Biochemist: The target is regulatory protein GemA from Eubacteriales, possibly just one domain: MTSKQIQRIYKLGAVLNIVKNDDLHSLVYGLTGKTHVSQLDDSEFQAVERELVERVKISHLSPPPKRRKKCGSTRVTAGMTEGQQKKVWQLMYALAGRDQKPSSATVGVRLCGIIKRQFRMDVTAQQPFRWLNYRQGSQLIEILKGYNSSAERRTERENAQ

The starting minibinder is: SYDFEREYRRAARTAETPEEFHRRANRVLERGLAMVGAEPDPGRAERLGYRLMGALFEAQRRFQRRMRRRAQ

A model of the two together, with the target as the first chain:
């Protein structure tokens, strides 16, 4: 194993947003029977890399189609603007602020759940917008506005009773 | 010389939004991964990578707790 190969494994682990560092090492152990990444030979490295890449693919199940005619953009996975991203976070925190009871789920985890349901994409809280283009970003904003409107109506009904 | 553990803790303590935390944490991660790739000894490179991932995990946990408290 070279230090560049080790760097690659830890980069992929970070992309997968593995909650515990031990989850990465448990995957390596399960595939190779080895407790240290530096002990892997080239064949074992390739097997681990392939599995990590496949898990990254699964976490982003359906990237947008690559056909430029439909999108009109060359940046498929980084197509949401900074302004759209800021607006999504604003709407998510407004929605969380309407909760009358504490929640154990972070705003980021809730956003990942919404993206999974609405776009059938598995994303990480670190890169929730990775597979969304500008159009999908606009759709997400409209969905979150609808969620906020629904939360407002529930609050008004509860207060009226 | 680069103290990625300290930089992760700083990001978790001071970032105002998840988008800001993500951006700052990615910069720390890029510099930390560069240290791993530049390390001539694979055993030490693995130890650095393990420490880097542990620091990232702890920073995410601290930031999420802080954001949860603000949402209450």
């Amino acid at each position: 194993m070279t230090s560049k190969q080790i760097q690659r494994i830890y980069k992929l682990g970070a992309v997968l947003n593995i909650v515990k560092n031990d989850d990465l090492h448990s995957l390596v152990y399960g595939l190779t029977g080895k407790t240290h990444v530096s002990q892997l030979d080239d064949s074992e490295f390739q097997a681990v890399e392939r599995e990590l890449v496949e898990r990254v693919k699964i976490s982003h199940l359906s990237p947008p189609p690559k056909r430029r005619k439909k999108c009109g953009s060359t940046r498929v996975t980084a197509g949401m603007t900074e302004g759209q991203q800021k607006k999504v976070w604003q709407l998510m925190y407004a929605l969380a602020g309407r909760d009358q009871k504490p929640s154990s789920a972070t705003v980021g985890v809730r956003l990942c759940g919404i993206i999974k349901r609405q776009f059938r994409m598995d994303v990480t809280a670190q890169q929730p917008f990775r597979w969304l283009n500008y159009r999908q970003g606009s759709q997400l904003i409209e969905i979150l506005k609808g969620y906020n409107s629904s939360a407002e109506r529930r609050t008004e009904r509860e207060n009226a009773q | 010389s680069y103290d990625f553990e300290r930089e992760y803790r700083r990001a978790a303590r001071t970032a105002e939004t998840p988008e800001e935390f993500h951006r700052r944490a990615n910069r720390v991660l890029e510099r930390g991964l560069a240290m791993v790739g530049a390390e001539p000894d694979p055993g030490r490179a693995e130890r650095l990578g393990y420490r880097l991932m542990g620091a990232l995990f702890e920073a995410q946990r601290r930031f999420q707790r802080r954001m949860r408290r603000r949402a209450q």

Structural biologist: All structures and binding outcomes here are predictions, with no measurements behind them.

Biochemist: Binder Leu33 contacts target Gln7, Tyr10 and Lys11, while Gly54 grazes target Asn21. Could L33E+G54A boost binding?

Structural biologist: No, predicted binding falls, so the starting design stays our reference. No reliable pose emerges. Burying a charge at 33 may be costly, though either swap could be responsible.

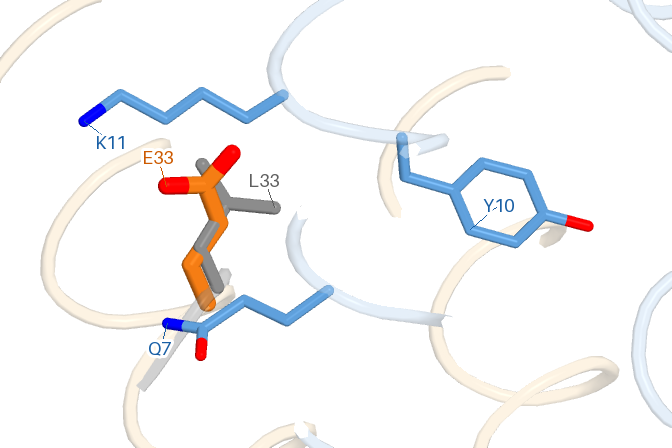
L33E overlaid on the earlier pose near target Gln7, Tyr10 and Lys11, with the old side chain gray, the new orange and target residues blue. Throughout, dashed lines are the polar contacts of just the one model drawn; the description keeps to bonds found in a majority of the models.

Biochemist: Binder Asn26 has no steady contact; Glu46 hydrogen-bonds to target Val37 and Ser38 and touches Ile6 and His36. Where does N26A+E46L stand?

Structural biologist: Behind the reference in predicted binding, with an uncertain pose. Leucine's side chain cannot hydrogen-bond, a plausible cause, though the swaps aren't separated.

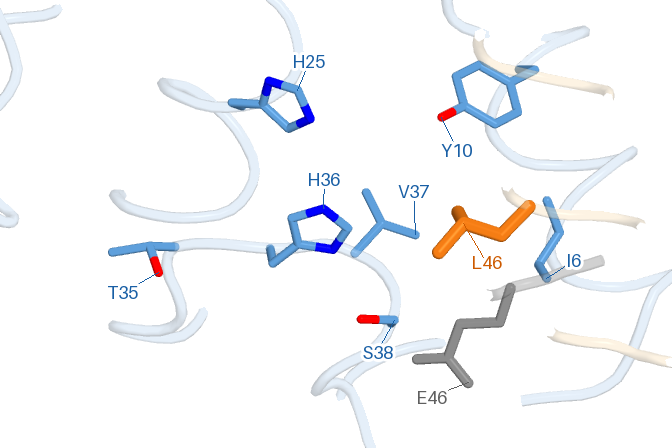
E46L near target His36, Val37 and Ser38.

Biochemist: Should I expect L33T+Q64S to change binding? Binder Leu33 lies against target Gln7, Tyr10 and Lys11; Gln64 has no regular partner.

Structural biologist: Expect a change for the worse, with no dependable pose. Both polar replacements for Leu33 accompany losses, suggesting it needs hydrophobic bulk, but neither comes alone.

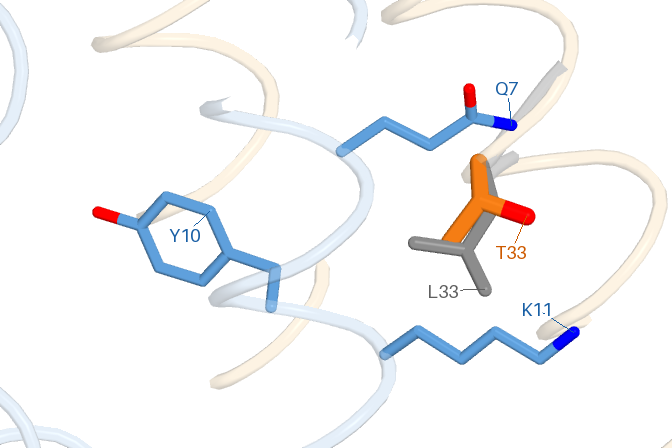
L33T overlaid on the earlier pose near target Gln7, Tyr10 and Lys11.

Biochemist: Binder Gln60 hydrogen-bonds to target Asn17. Could Q60T strengthen binding?

Structural biologist: No, predicted binding stays about level, and the reference stands. The pose shifts and Thr60 has no steady contact, so that bond seems dispensable.

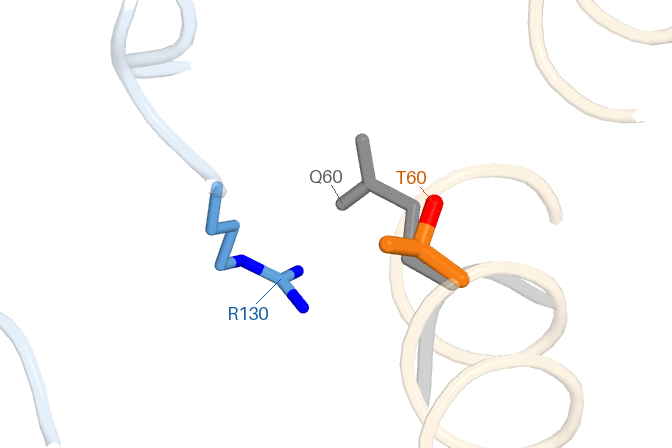
Q60T near target Arg130, with the old binder overlaid on the new pose.

Biochemist: Binder Phe57 rests on target Val19 and Lys20. Where does F57Y land?

Structural biologist: Ahead in predicted binding, becoming the reference. The pose shifts, but Tyr57 keeps the same partners. Its hydroxyl may suit a partly exposed site, though the contacts don't explain the gain.

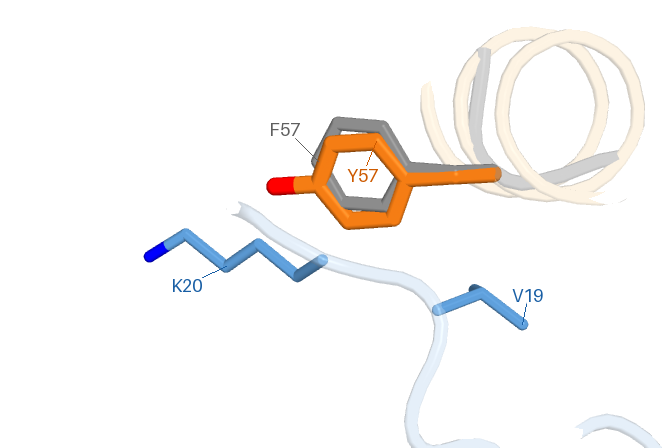
F57Y near target Val19 and Lys20, with the old binder overlaid on the new pose.

Biochemist: Binder Asn26 makes no lasting contact, and Gly49 just brushes target Tyr10. Does N26R+G49R leave binding intact?

Structural biologist: No, it is predicted to be far worse, with no trustworthy pose. Arginine may not fit where glycine sits so near the target, although Arg26 could contribute.

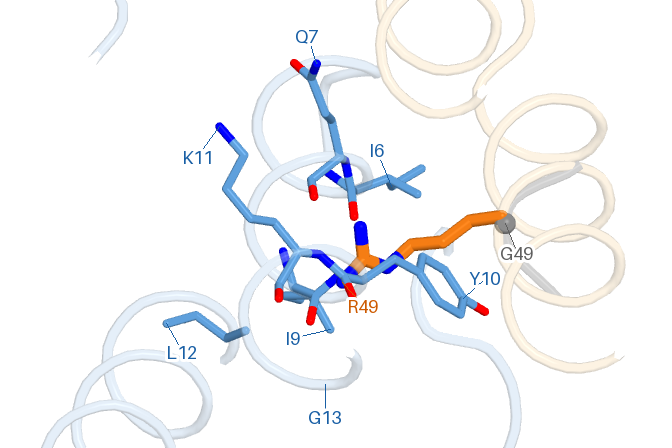
G49R overlaid on the earlier pose near target Tyr10 and its neighbors.

Biochemist: Binder Glu39 makes a backbone hydrogen bond with target Ser3, and Tyr50 leans on target His25. Could E39D+Y50D boost binding?

Structural biologist: Yes, predicted binding improves greatly, and both swaps enter the reference. Asp39 keeps the Ser3 bond. In a shifted pose, Asp50 hydrogen-bonds to target Tyr10 and His25, with a backbone bond to Asn21, while binder Glu46 gains a backbone bond with Tyr10. This polar network probably helps, though neither swap is isolated.

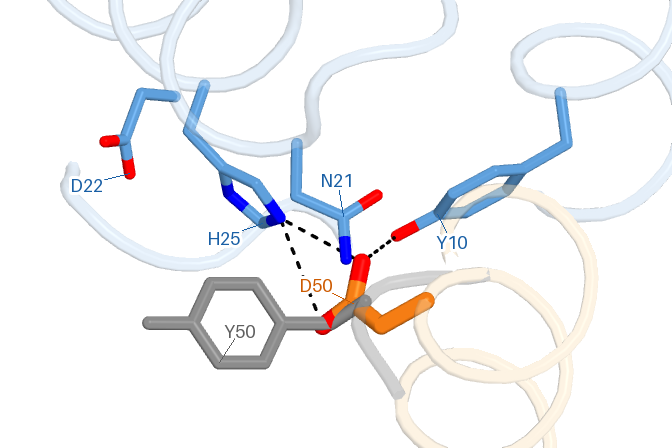
Y50D near target Tyr10, Asn21 and His25.

Biochemist: Binder Pro18 has no stable contact; Met53 touches target Tyr10 and Ala14. How does P18Q+M53Y compare?

Structural biologist: It is predicted to be ahead, and becomes the reference. Gln18 finds no partner. Tyr53 hydrogen-bonds to the backbone of target Tyr10 and Ala14 and packs against both, plus Gly13, Val19 and Leu24. The pose shifts, costing binder Leu33 its packing on target Gln7, and Asp50 its contacts with target Asn21. A better-filled pocket may outweigh those losses, though Gln18 could also matter.

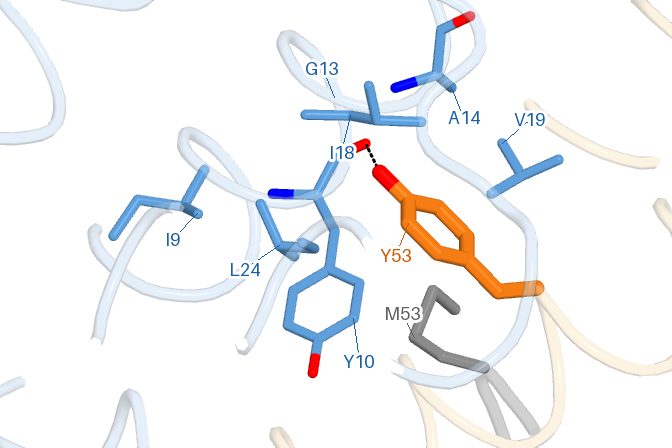
M53Y among target Tyr10, Gly13, Ala14, Val19 and Leu24.

Biochemist: Binder Arg23 has no steady partner, and Tyr57 covers target Val19 and Lys20. Should I expect R23H+Y57R to alter binding?

Structural biologist: Yes, much for the worse in the model. His23 makes no lasting contact. Arg57 keeps both partners and adds a hydrogen bond to Val19's backbone, so the contacts don't explain it. Losing the ring or placing positive charge beside target Lys20 may hurt.

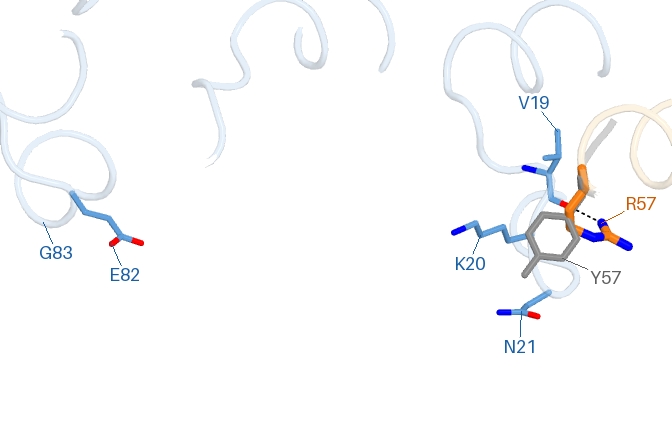
Y57R near target Val19 and Lys20.

Biochemist: Neither Ala25 nor Gln64 of the binder steadily touches the target. Could A25E+Q64L improve binding?

Structural biologist: No, it is expected to stay about level, so neither is kept. The pose shifts, Leu64 stays unengaged, and Glu25 forms a salt bridge with target Arg130. Such peripheral bridges often gain little over contact with water.

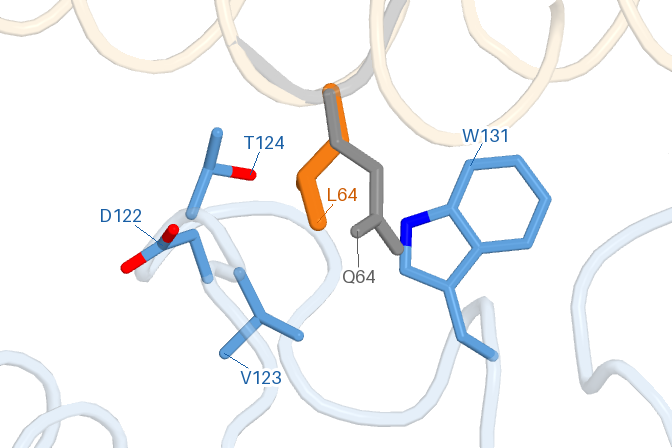
Q64L near target Val123 and Trp131, with the old binder overlaid on the new pose.

Biochemist: Binder Asp50 hydrogen-bonds to target Tyr10 and His25. Where does D50P stand?

Structural biologist: Far behind in predicted binding, without a credible pose. Proline's side chain cannot make those bonds and probably distorts the binder's third helix.

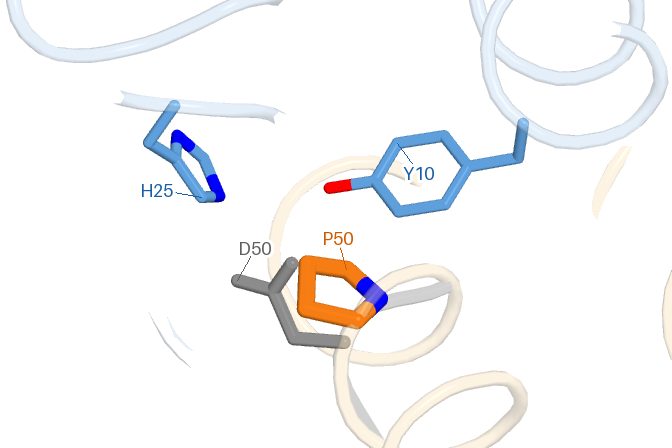
D50P overlaid on the earlier pose near target Tyr10 and His25.

Biochemist: Binder Tyr53 sits among target Tyr10, Gly13, Ala14, Val19 and Leu24. Does Y53Q leave binding intact?

Structural biologist: No, predicted binding weakens. Gln53 hydrogen-bonds to target Ile18's backbone and packs only on Val19, while binder Leu33 regains its packing on target Gln7. Glutamine apparently cannot fill the space the ring occupies.

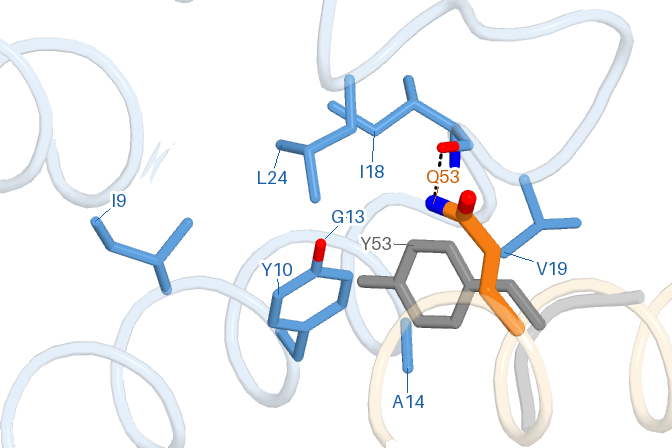
Y53Q near target Tyr10, Ala14, Ile18 and Val19.

Biochemist: Could D50N boost binding, given binder Asp50's bonds to target Tyr10 and His25?

Structural biologist: No, it is predicted to reduce binding. The pose shifts, Asn50 bonds only to Tyr10, and binder Glu46 loses its backbone bond with that residue. The shapes are similar, so the carboxylate itself seems important, perhaps as a better acceptor for His25.

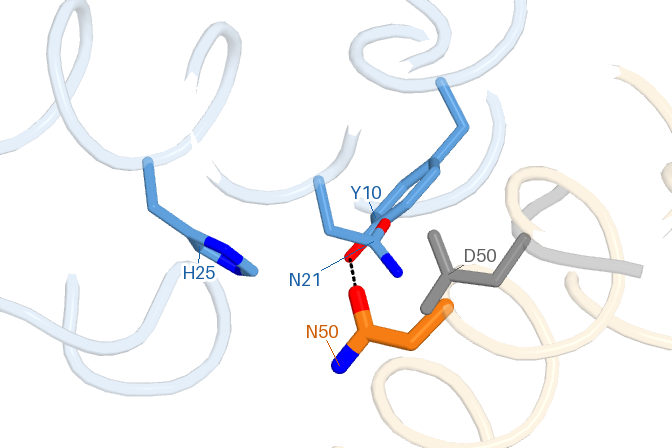
D50N near target Tyr10, Asn21 and His25.

Biochemist: Binder Leu29 touches target Ala14, and Tyr53 spans the pocket from target Tyr10 to Leu24. Where does L29F+Y53V fall?

Structural biologist: Far behind, by prediction. In a shifted pose, Phe29 still touches Ala14 and binder Leu33 again packs on target Gln7. Val53 reaches only target Tyr10 and Val19, without hydrogen bonds. An underfilled pocket would agree with Y53Q, though Phe29 may add to the loss.

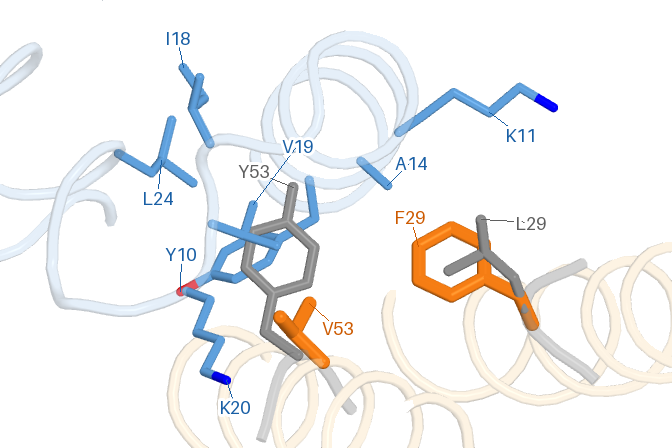
L29F+Y53V near target Tyr10, Ala14, Val19 and Leu24.

Biochemist: Binder His22 has no regular contact; Tyr57 lies on target Val19 and Lys20. Should I expect H22Y+Y57Q to change binding?

Structural biologist: Yes, expect it to be far worse. Tyr22 finds no partner, Gln57 keeps only Lys20, and binder Tyr53 loses its packing on target Ala14. Neutral glutamine fares poorly like arginine, suggesting the ring matters, though each comes with another swap.

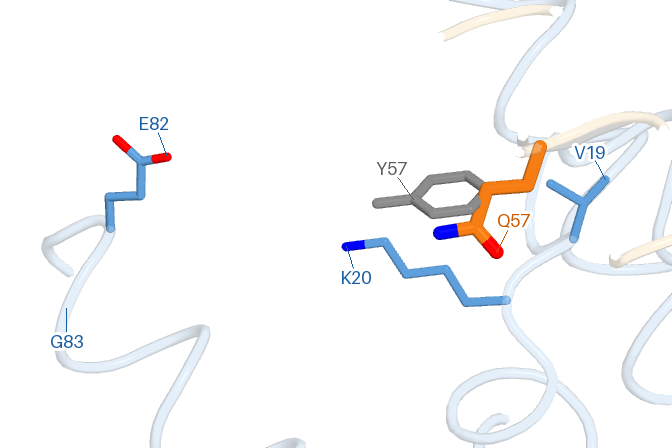
Y57Q near target Val19 and Lys20.

Biochemist: Binder Asn26 has no steady target contact. Could N26D boost binding?

Structural biologist: No, modelled binding stays about level, and the reference stands. Asp26 has no partner either. The pose shifts and binder Gln60 and Gln64 meet target Trp131, with no evident benefit.

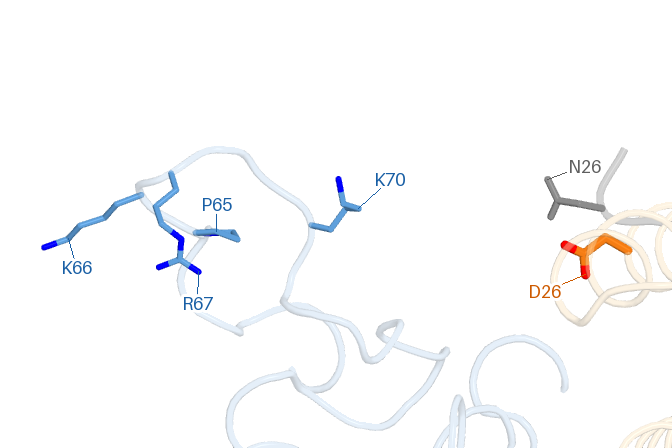
N26D near target Pro65, Lys66, Arg67 and Lys70.

Biochemist: Which design comes out best overall?

Structural biologist: The one carrying P18Q+E39D+Y50D+M53Y+F57Y, with a confidently modelled interface and far better predicted binding than the start: SYDFEREYRRAARTAETQEEFHRRANRVLERGLAMVGADPDPGRAERLGDRLYGALYEAQRRFQRRMRRRAQ

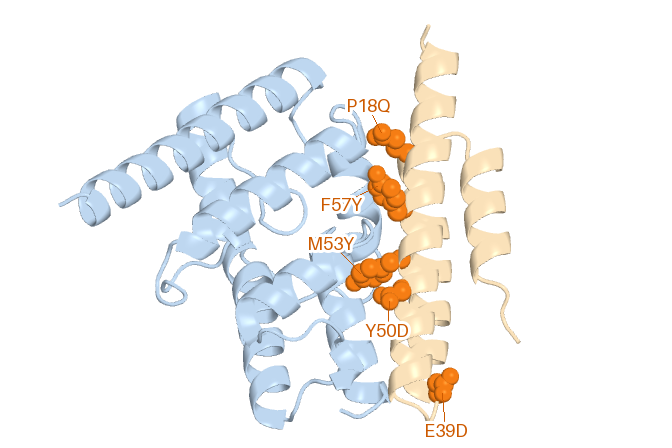
The final complex, with the target pale blue, the binder pale orange and side chains that differ from the start as orange spheres.

Biochemist: So what does this target want from a binder?

Structural biologist: The predictions favor a binder whose third helix carries most of the interface. They favor aspartate at 50 for target Tyr10 and His25, tyrosine at 53 to fill the pocket and bond to the backbone of target Tyr10 and Ala14, and an aromatic at 57, preferably tyrosine, over target Val19 and Lys20.

With less direct evidence, they favor keeping binder Glu46 bonded to target Val37 and Ser38, Leu33 against target Tyr10 and Lys11, and glycine at 49. Binder Leu29, Val36 and Asp39 extend the contact to target Ala14, Ile6 and Ser3, respectively.

They argue against proline or asparagine at 50, smaller side chains at 53 and, more tentatively, polar residues at 33 or losing the ring at 57. Added peripheral contacts with target Arg130 or Trp131 bring no clear predicted gain.